Target, heat shock factor binding protein 1 from Eurotiomycetidae: MSTDIKDSPSGGQLQTPTDPSTGAPELAAAVDELLDQLQHKFDGVSTEIFGKLDDMTRRLDELEASLSEVQENAGTSKA

Starting design, a 71-residue minibinder: LLEKISSLKRIVKALRNGLRSAVRAVKNGSISLSEGFKFLAYYRAEVDYNIAALEELEKEVAAYLKAVLGN

Co-folded model of the target and the binder:
């Protein structure tokens, strides 16, 4: 049978990453992938921290509004 | 209580501005990505500390509102 992916050895991504053995392309590809992973992680962590800051701002605004509303009309027995 | 809320809002604003500056410095090459991660760790620790302060403040506000609104 032919499961041999003929021609395309394997997945088929052609090694473009490049190629081949000439050493420098392999090292460059590895460095590029590492940098991409680090940039991705940096962006994810910074986004998480900004999200926590946004959540804190929203919670603080809600606390302020609740206190202001209650302190201003705390005896208003309106009903 | 409102004074504590205002103080925390100022701290959050300062942390956001500091974090924004650090991210910008990494993206424009003023500091390395490795130094950028050190700043992220610093800001994350500061943010986590102030989240705990916010949680305590939320408890104080809840207790105050319960006392004022009765029961």
């Amino acid at each position: 049978m032919s499961t041999d992916i003929k021609d395309s050895p394997s997945g088929g991504q052609l090694q473009t990453p490049t190629d081949p053995s000439t050493g420098a392309p392999e090292l460059a590809a590895a460095v590029d992938e590492l940098l991409d992973q680090l940039q991705h992680k940096f962006d994810g962590v910074s986004t998480e921290i900004f999200g926590k800051l946004d959540d804190m701002t929203r919670r603080l605004d809600e606390l302020e509004a609740s206190l202001s509303e209650v302190q201003e009309n705390a005896g208003t027995s309106k009903a | 209580l409102l004074e504590k809320i205002s103080s925390l809002k100022r701290i959050v604003k300062a942390l956001r501005n500091g974090l924004r500056s650090a991210v910008r410095a990494v993206k424009n090459g003023s500091i390395s990505l490795s130094e950028g991660f050190k700043f992220l760790a610093y800001y994350r620790a500061e943010v986590d500390y102030n989240i705990a302060a916010l949680e305590e403040l939320e408890k104080e506000v809840a207790a105050y509102l319960k006392a004022v609104l009765g029961n």

The site was a helical stretch of the target from L35 to Q71. Two binder helices lay along its hydrophobic stripe, which included F42, I49, F50, L53, M56, L60, L63 and L67 and was bordered by charged residues. All structures and binding outcomes here were computed, not measured. Each step made substitutions in the reference, meaning the best binder so far, which at first was the starting design.

## Step 1: K9R/V23I/I51E

The predicted verdict on K9R/V23I/I51E was unchanged binding. R9 kept lysine's salt bridges to target D61 and E64, and I23 reached beyond target F42 to S46 and F50. E51 traded isoleucine's contacts with target K52 and M56 for a salt bridge to R59, though it sat near the like-charged D55. Gains and losses may have cancelled, and the reference stayed.

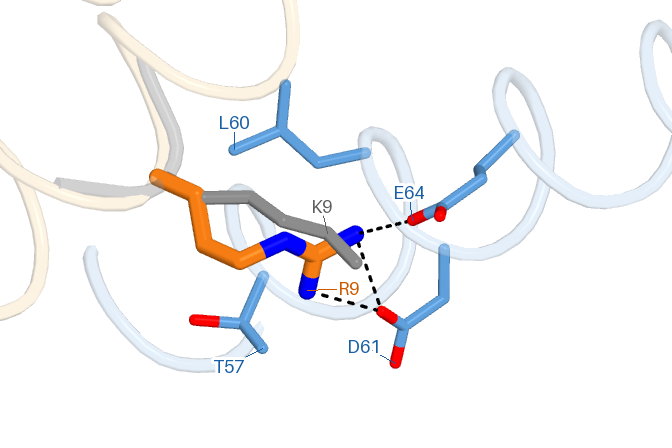
K9R beside target L60, D61 and E64, with the old side chain gray, the new one orange and target residues blue. In every panel, a dashed line is a polar contact in that particular model; the text counts only contacts that most of the models share.

## Step 2: L33H/L40W

In the L33H/L40W variant, the modelled bond with the target was weaker than in the reference. Both leucines had rested against target F42, and neither replacement did. W40 hydrogen-bonded to the backbone of target V45 but also lost S46. Uncovering the F42 ring was a plausible cost, and the pair was dropped.

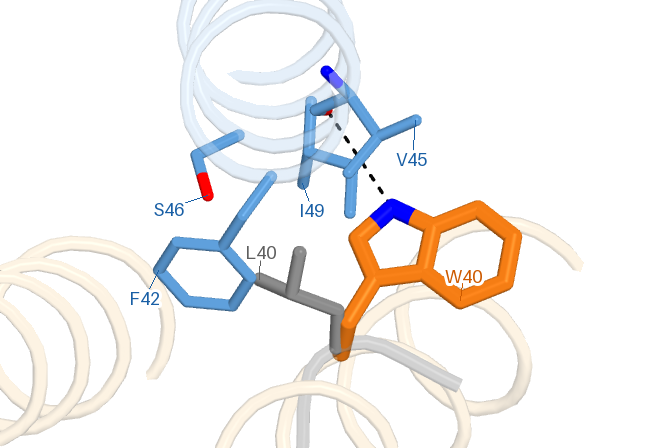
L40W with target F42, V45, S46 and I49.

## Step 3: L1F/R20K/L54G

As I read the prediction, L1F/R20K/L54G was a loss for binding. F1 and K20 kept their predecessors' partners, target L67 and F50. L54 had nestled among target M56, R59 and L60, and glycine left that space empty. Since glycine also destabilizes helices, it was the likeliest cause. None was kept.

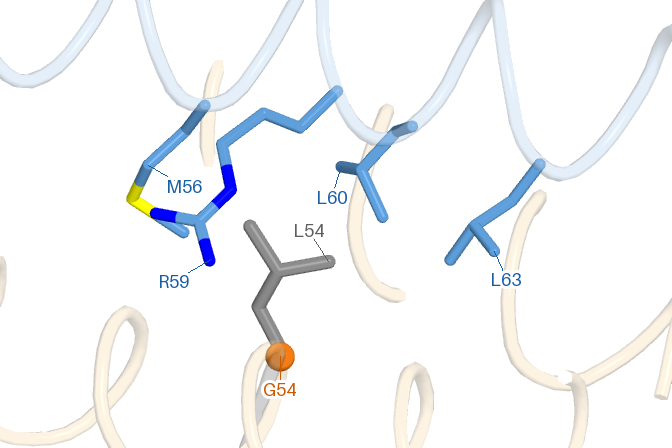
L54G with target M56, R59 and L60.

## Step 4: L2M/R20E/A53K

With L2M/R20E/A53K, the binder was predicted to hold the target about as well as the reference did. M2 took over leucine's contacts with target E64 and L67, while position 53 stayed off the interface. E20 still lay against target F50 despite the charge reversal, suggesting that this contact used the side chain's hydrocarbon stem. The reference stood.

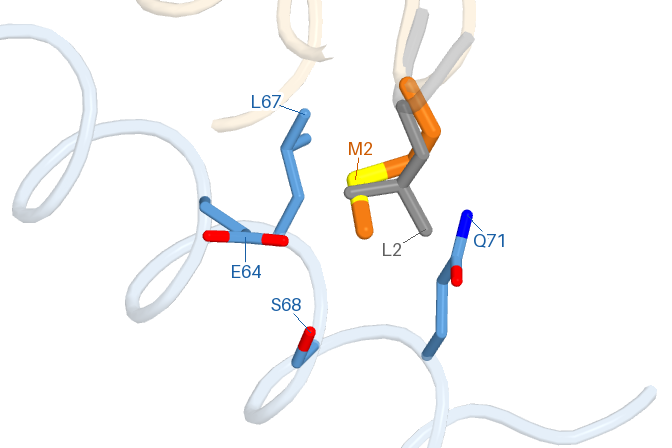
L2M with target E64 and L67.

## Step 5: L33K/L40I/E58N

The model said L33K/L40I/E58N weakened the interface. I40 preserved leucine's contacts, but K33 lost target L38 and F42, keeping only Q39. N58 gave up the salt bridge to target R59, although binder E55 formed one instead. As in step 2, a polar residue at 33 accompanied a loss, hinting that this spot needed a hydrophobe. The variant was discarded.

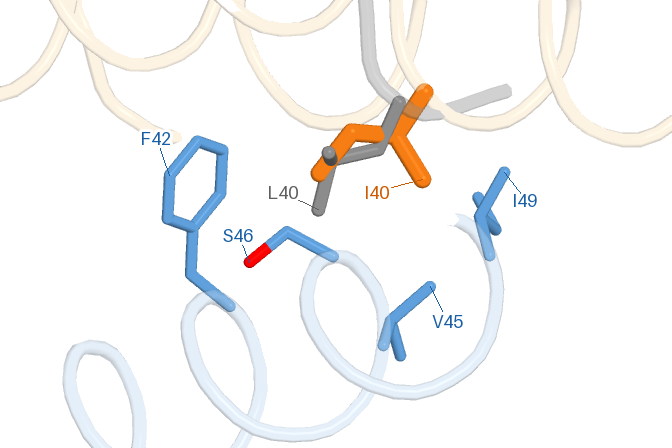
L40I with target F42, V45, S46 and I49.

## Step 6: L2A/V23S/V61I

For L2A/V23S/V61I, the computed verdict was unchanged binding. A2 lost target E64 and only grazed L67, and I61 kept target L63 but not L67. S23 exchanged valine's contact with target F42 for a hydrogen bond to S46. These positions seemed forgiving, but the reference remained.

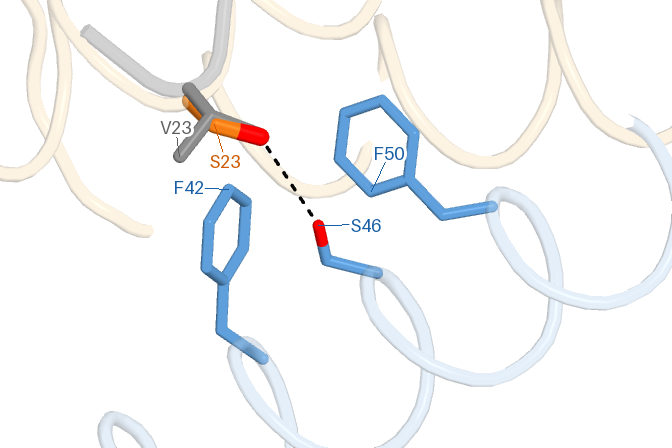
V23S with target F42, S46 and F50.

## Step 7: V12W/L15W

The V12W/L15W variant had a weaker predicted hold on the target than the reference. Both original residues had touched target L53. W12 instead met target M56, T57 and L60, W15 made no lasting contact, and binder R16 lost its hydrogen bond to target T57. The large rings probably fitted poorly around L53, and neither was kept.

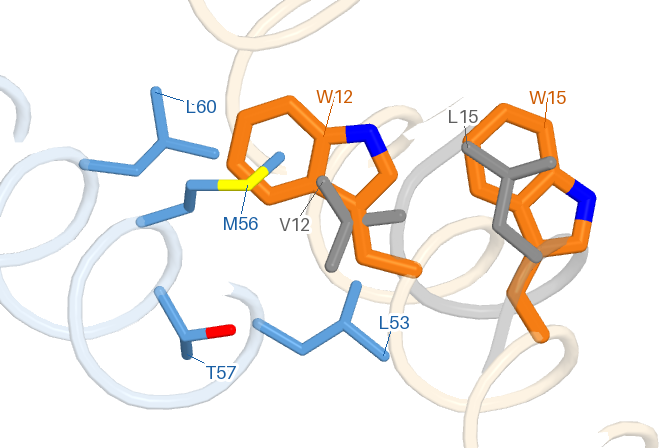
V12W/L15W with target L53, M56, T57 and L60.

## Step 8: L19W/G36I/N50I

I read L19W/G36I/N50I as a large predicted loss for binding. L19 had sat against target I49 and F50, while G36 and N50 had just brushed target F42 and M56. The variant could not be placed reliably, so there were no new contacts to interpret. Added bulk may have crowded the interface or the binder's own core. The reference was retained.

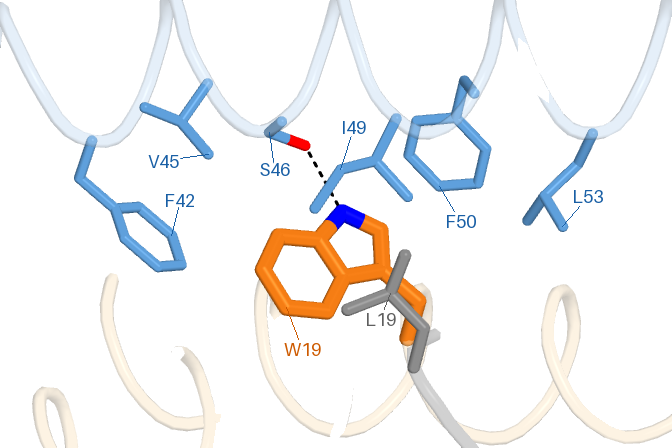
L19W with target I49, F50 and neighbouring residues.

## Step 9: F37Y/E55R

Carrying F37Y/E55R, the binder was expected to bind much like the reference. Y37 kept phenylalanine's contact with target F42, lost K41, and hydrogen-bonded to the backbone of L38 and F42. R55 put a positive charge near target R59, which glutamate had only skimmed. The new bonds may have offset that repulsion. Neither substitution was carried forward.

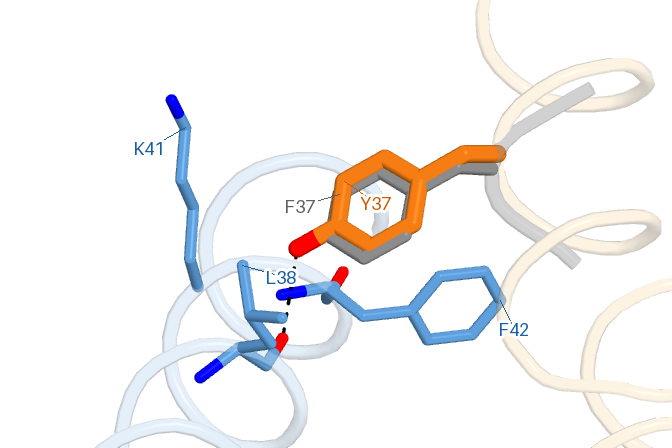
F37Y with target L38, K41 and F42.

## Step 10: L2M/I5V/R20E

According to the model, L2M/I5V/R20E left the interface about as strong as before. V5 reached target L60, L63 and E64 just as isoleucine had. M2 added target S68 to leucine's contacts, and E20 stayed against target F50. With so much preserved, the reference was not displaced.

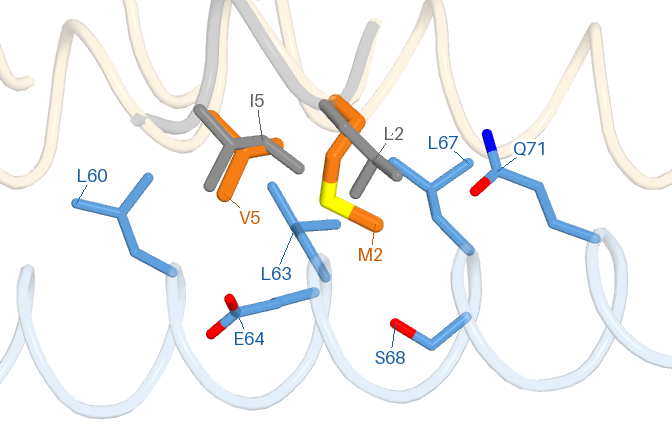
I5V and L2M with target L60, L63, E64, L67 and S68.

## Step 11: L1R/I5V

The predicted verdict on L1R/I5V was improved binding. R1, in the terminal loop, met target L67 as leucine had, and V5 kept isoleucine's partners, so the contacts did not explain the gain. Arginine might have suited the acidic surroundings of target E64, but no new salt bridge appeared and L1R was never tested alone. This variant became the reference.

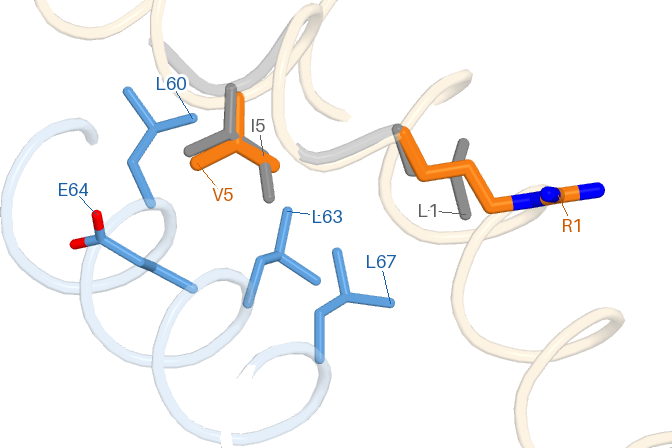
I5V and L1R with target L60, L63, E64 and L67.

## Step 12: L2M/R44S/A67R

In the L2M/R44S/A67R variant, the computed bond with the target was stronger than in the reference. M2 kept leucine's contacts, position 67 stayed off the interface, and binder V68 regained target V70. R44 had formed a salt bridge with target E48 but also sat close to the positive K52. S44 shed both interactions while still touching target I49.

Relieving that repulsion may have outweighed the lost bridge, though no variant isolated R44S. All three substitutions joined L1R/I5V in the new reference.

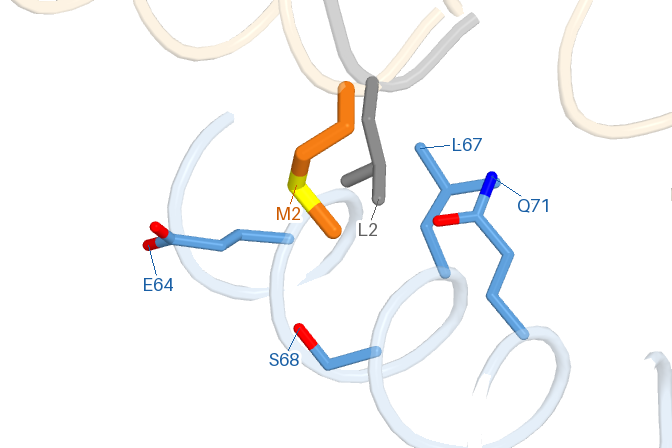
L2M with target E64, L67, S68 and Q71.

## Step 13: S30R/D48N

To my eye, S30R/D48N was a non-event for predicted binding. Loop position 30 had no lasting target contact before or after. N48 replaced aspartate's salt bridge to target K52 with a hydrogen bond, so a neutral polar partner seemed sufficient. The reference was unchanged.

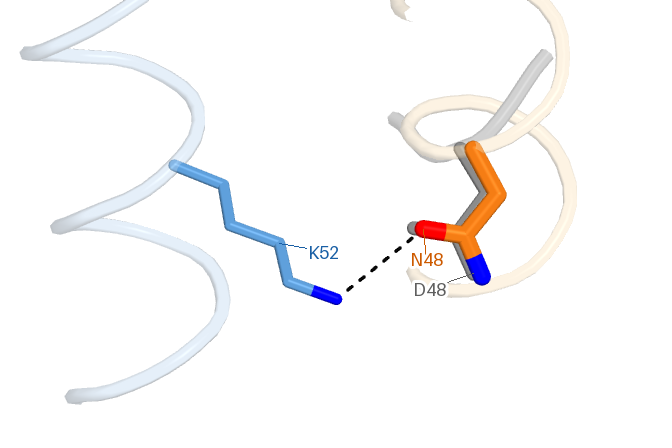
D48N with target K52.

## Step 14: V12E/D48N

With V12E/D48N, the modelled binder gripped the target about as tightly as the reference. N48 again hydrogen-bonded to target K52. E12 kept valine's contacts with target L53 and M56 and added a hydrogen bond to T57, although binder L15 lost target L53. Glutamate's slender stem apparently served where a ring might not have. Neither was adopted.

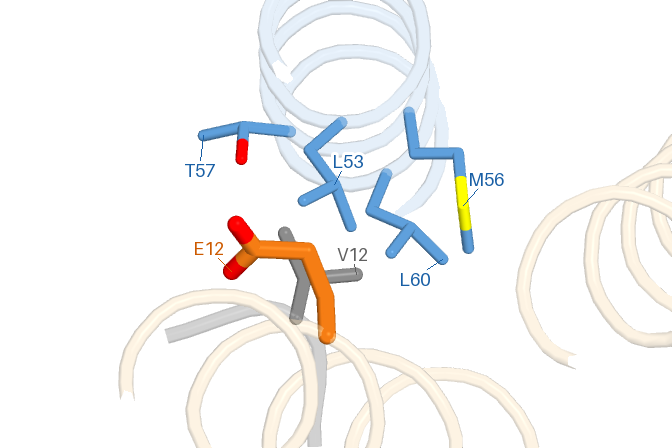
V12E with target L53, M56 and T57.

## Step 15: R20E/A53K

The model said R20E/A53K left the interface intact. E20 lay against target F50 as arginine had, and position 53 remained out of contact. This agreed with step 4 in suggesting that charge mattered little at either position, and the reference stayed.

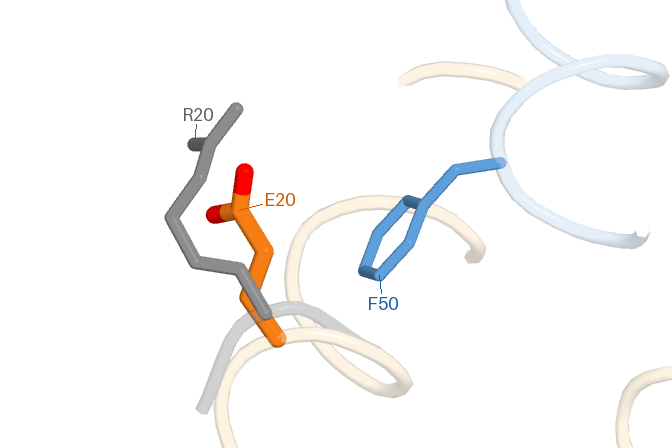
R20E with target F50.

## Step 16: R1F/R16M/L69K

The computed verdict on R1F/R16M/L69K was sharply reduced binding. F1 made fuller contact with target L67, and position 69 stayed clear of the target. M16 preserved contact with target F50 and L53 but lost arginine's salt bridge to D54 and hydrogen bonds to T57 and the L53 backbone. That polar network was the clearest casualty, although removing R1 may also have mattered. The variant was rejected.

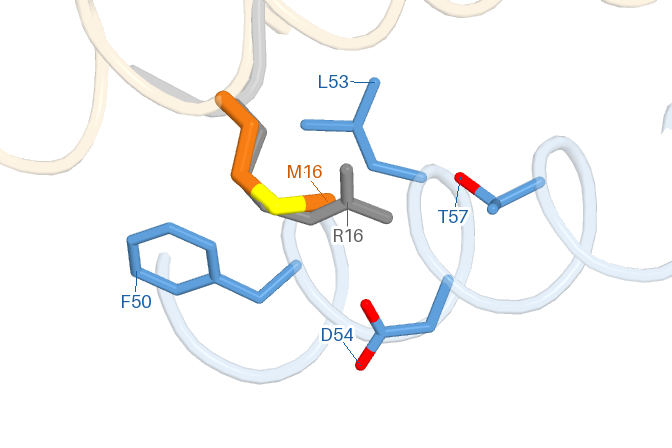
R16M with target F50, L53, D54 and T57.

## Step 17: V23P/L65P

In the V23P/L65P variant, the predicted bond was far weaker than in the reference. P23 still touched target F42, but P65 retained little of leucine's contact with target V70. Binder V5, L33 and L40 also lost contacts. Proline cannot donate a backbone hydrogen bond, so placing one in each helix probably distorted the scaffold. Both were dropped.

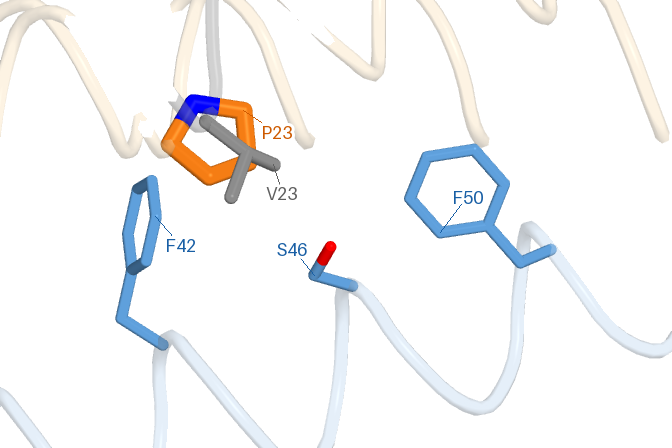
V23P with target F42, S46 and F50.

## Step 18: K9R/V26I

I took K9R/V26I to be a loss for predicted binding. R9 kept the salt bridges to target D61 and E64, and I26 still touched target F42. Elsewhere, binder V5, L33 and L40 lost target E64, Q39 and I49, respectively. K9R had been part of the neutral step 1, so the larger I26 may have nudged the helices, though the local contacts did not show this. The reference held.

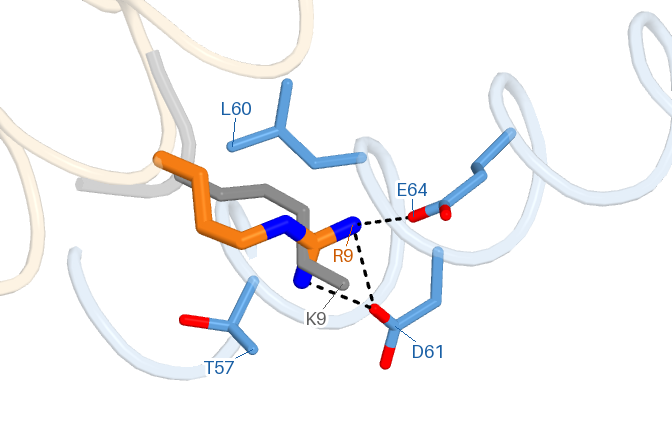
K9R with target L60, D61 and E64.

## Step 19: M2I/V47R/N50H

With M2I/V47R/N50H, the binder was predicted to bind more loosely. I2 lost target E64, and H50, like asparagine, only brushed target M56. R47 kept target I49 and K52 but lost valine's contact with L53, while binder R16 lost its contacts with target L53 and T57. A long, positive side chain probably disturbed this central patch. None was kept.

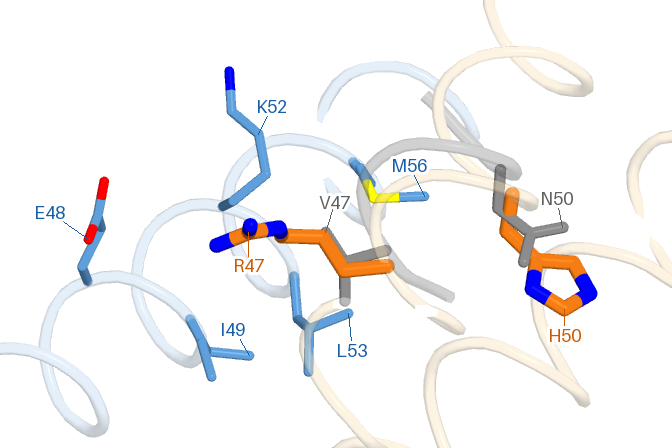
V47R and N50H with target I49, K52, L53 and M56.

## What the predictions favored

The best design came from step 12. It carried L1R/L2M/I5V/R44S/A67R, had a confidently modelled interface, and was predicted to bind far better than the start.

Final design: RMEKVSSLKRIVKALRNGLRSAVRAVKNGSISLSEGFKFLAYYSAEVDYNIAALEELEKEVAAYLKRVLGN

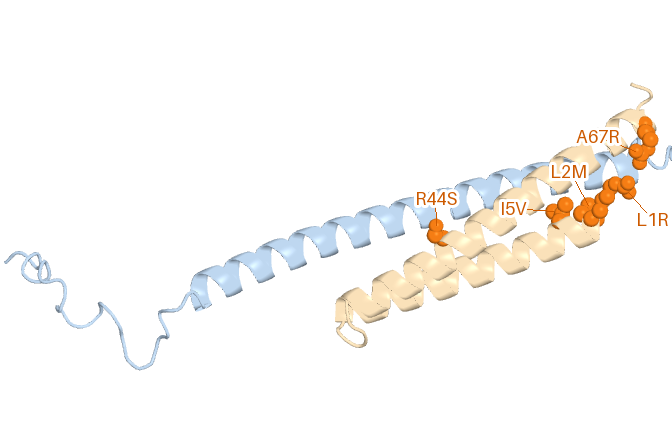
The final complex, with the target pale blue, the binder pale orange and side chains differing from the start as orange spheres.

The predictions favored covering the target's hydrophobic stripe with modestly sized aliphatic side chains: binder V26, L33 and L40 around target F42, L15, L19 and V47 over the stretch from I49 to L53, and V5 and L54 against L60. Along the edges, they favored R16 facing target D54 and T57, with a positive residue at 9 facing D61 and E64 retained throughout. The best design also had arginine at 1 and a small, neutral residue at 44 near target K52, though neither could be credited alone.

Binder position 20 tolerated either charge, 48 accepted a neutral hydrogen-bonding group, and 12 accepted glutamate. The models argued against tryptophans along the stripe, polar residues at 33, glycine at 54, arginine at 47, removal of R16's charged tip, and prolines within the helices. Each warning was an inference from substitutions made together.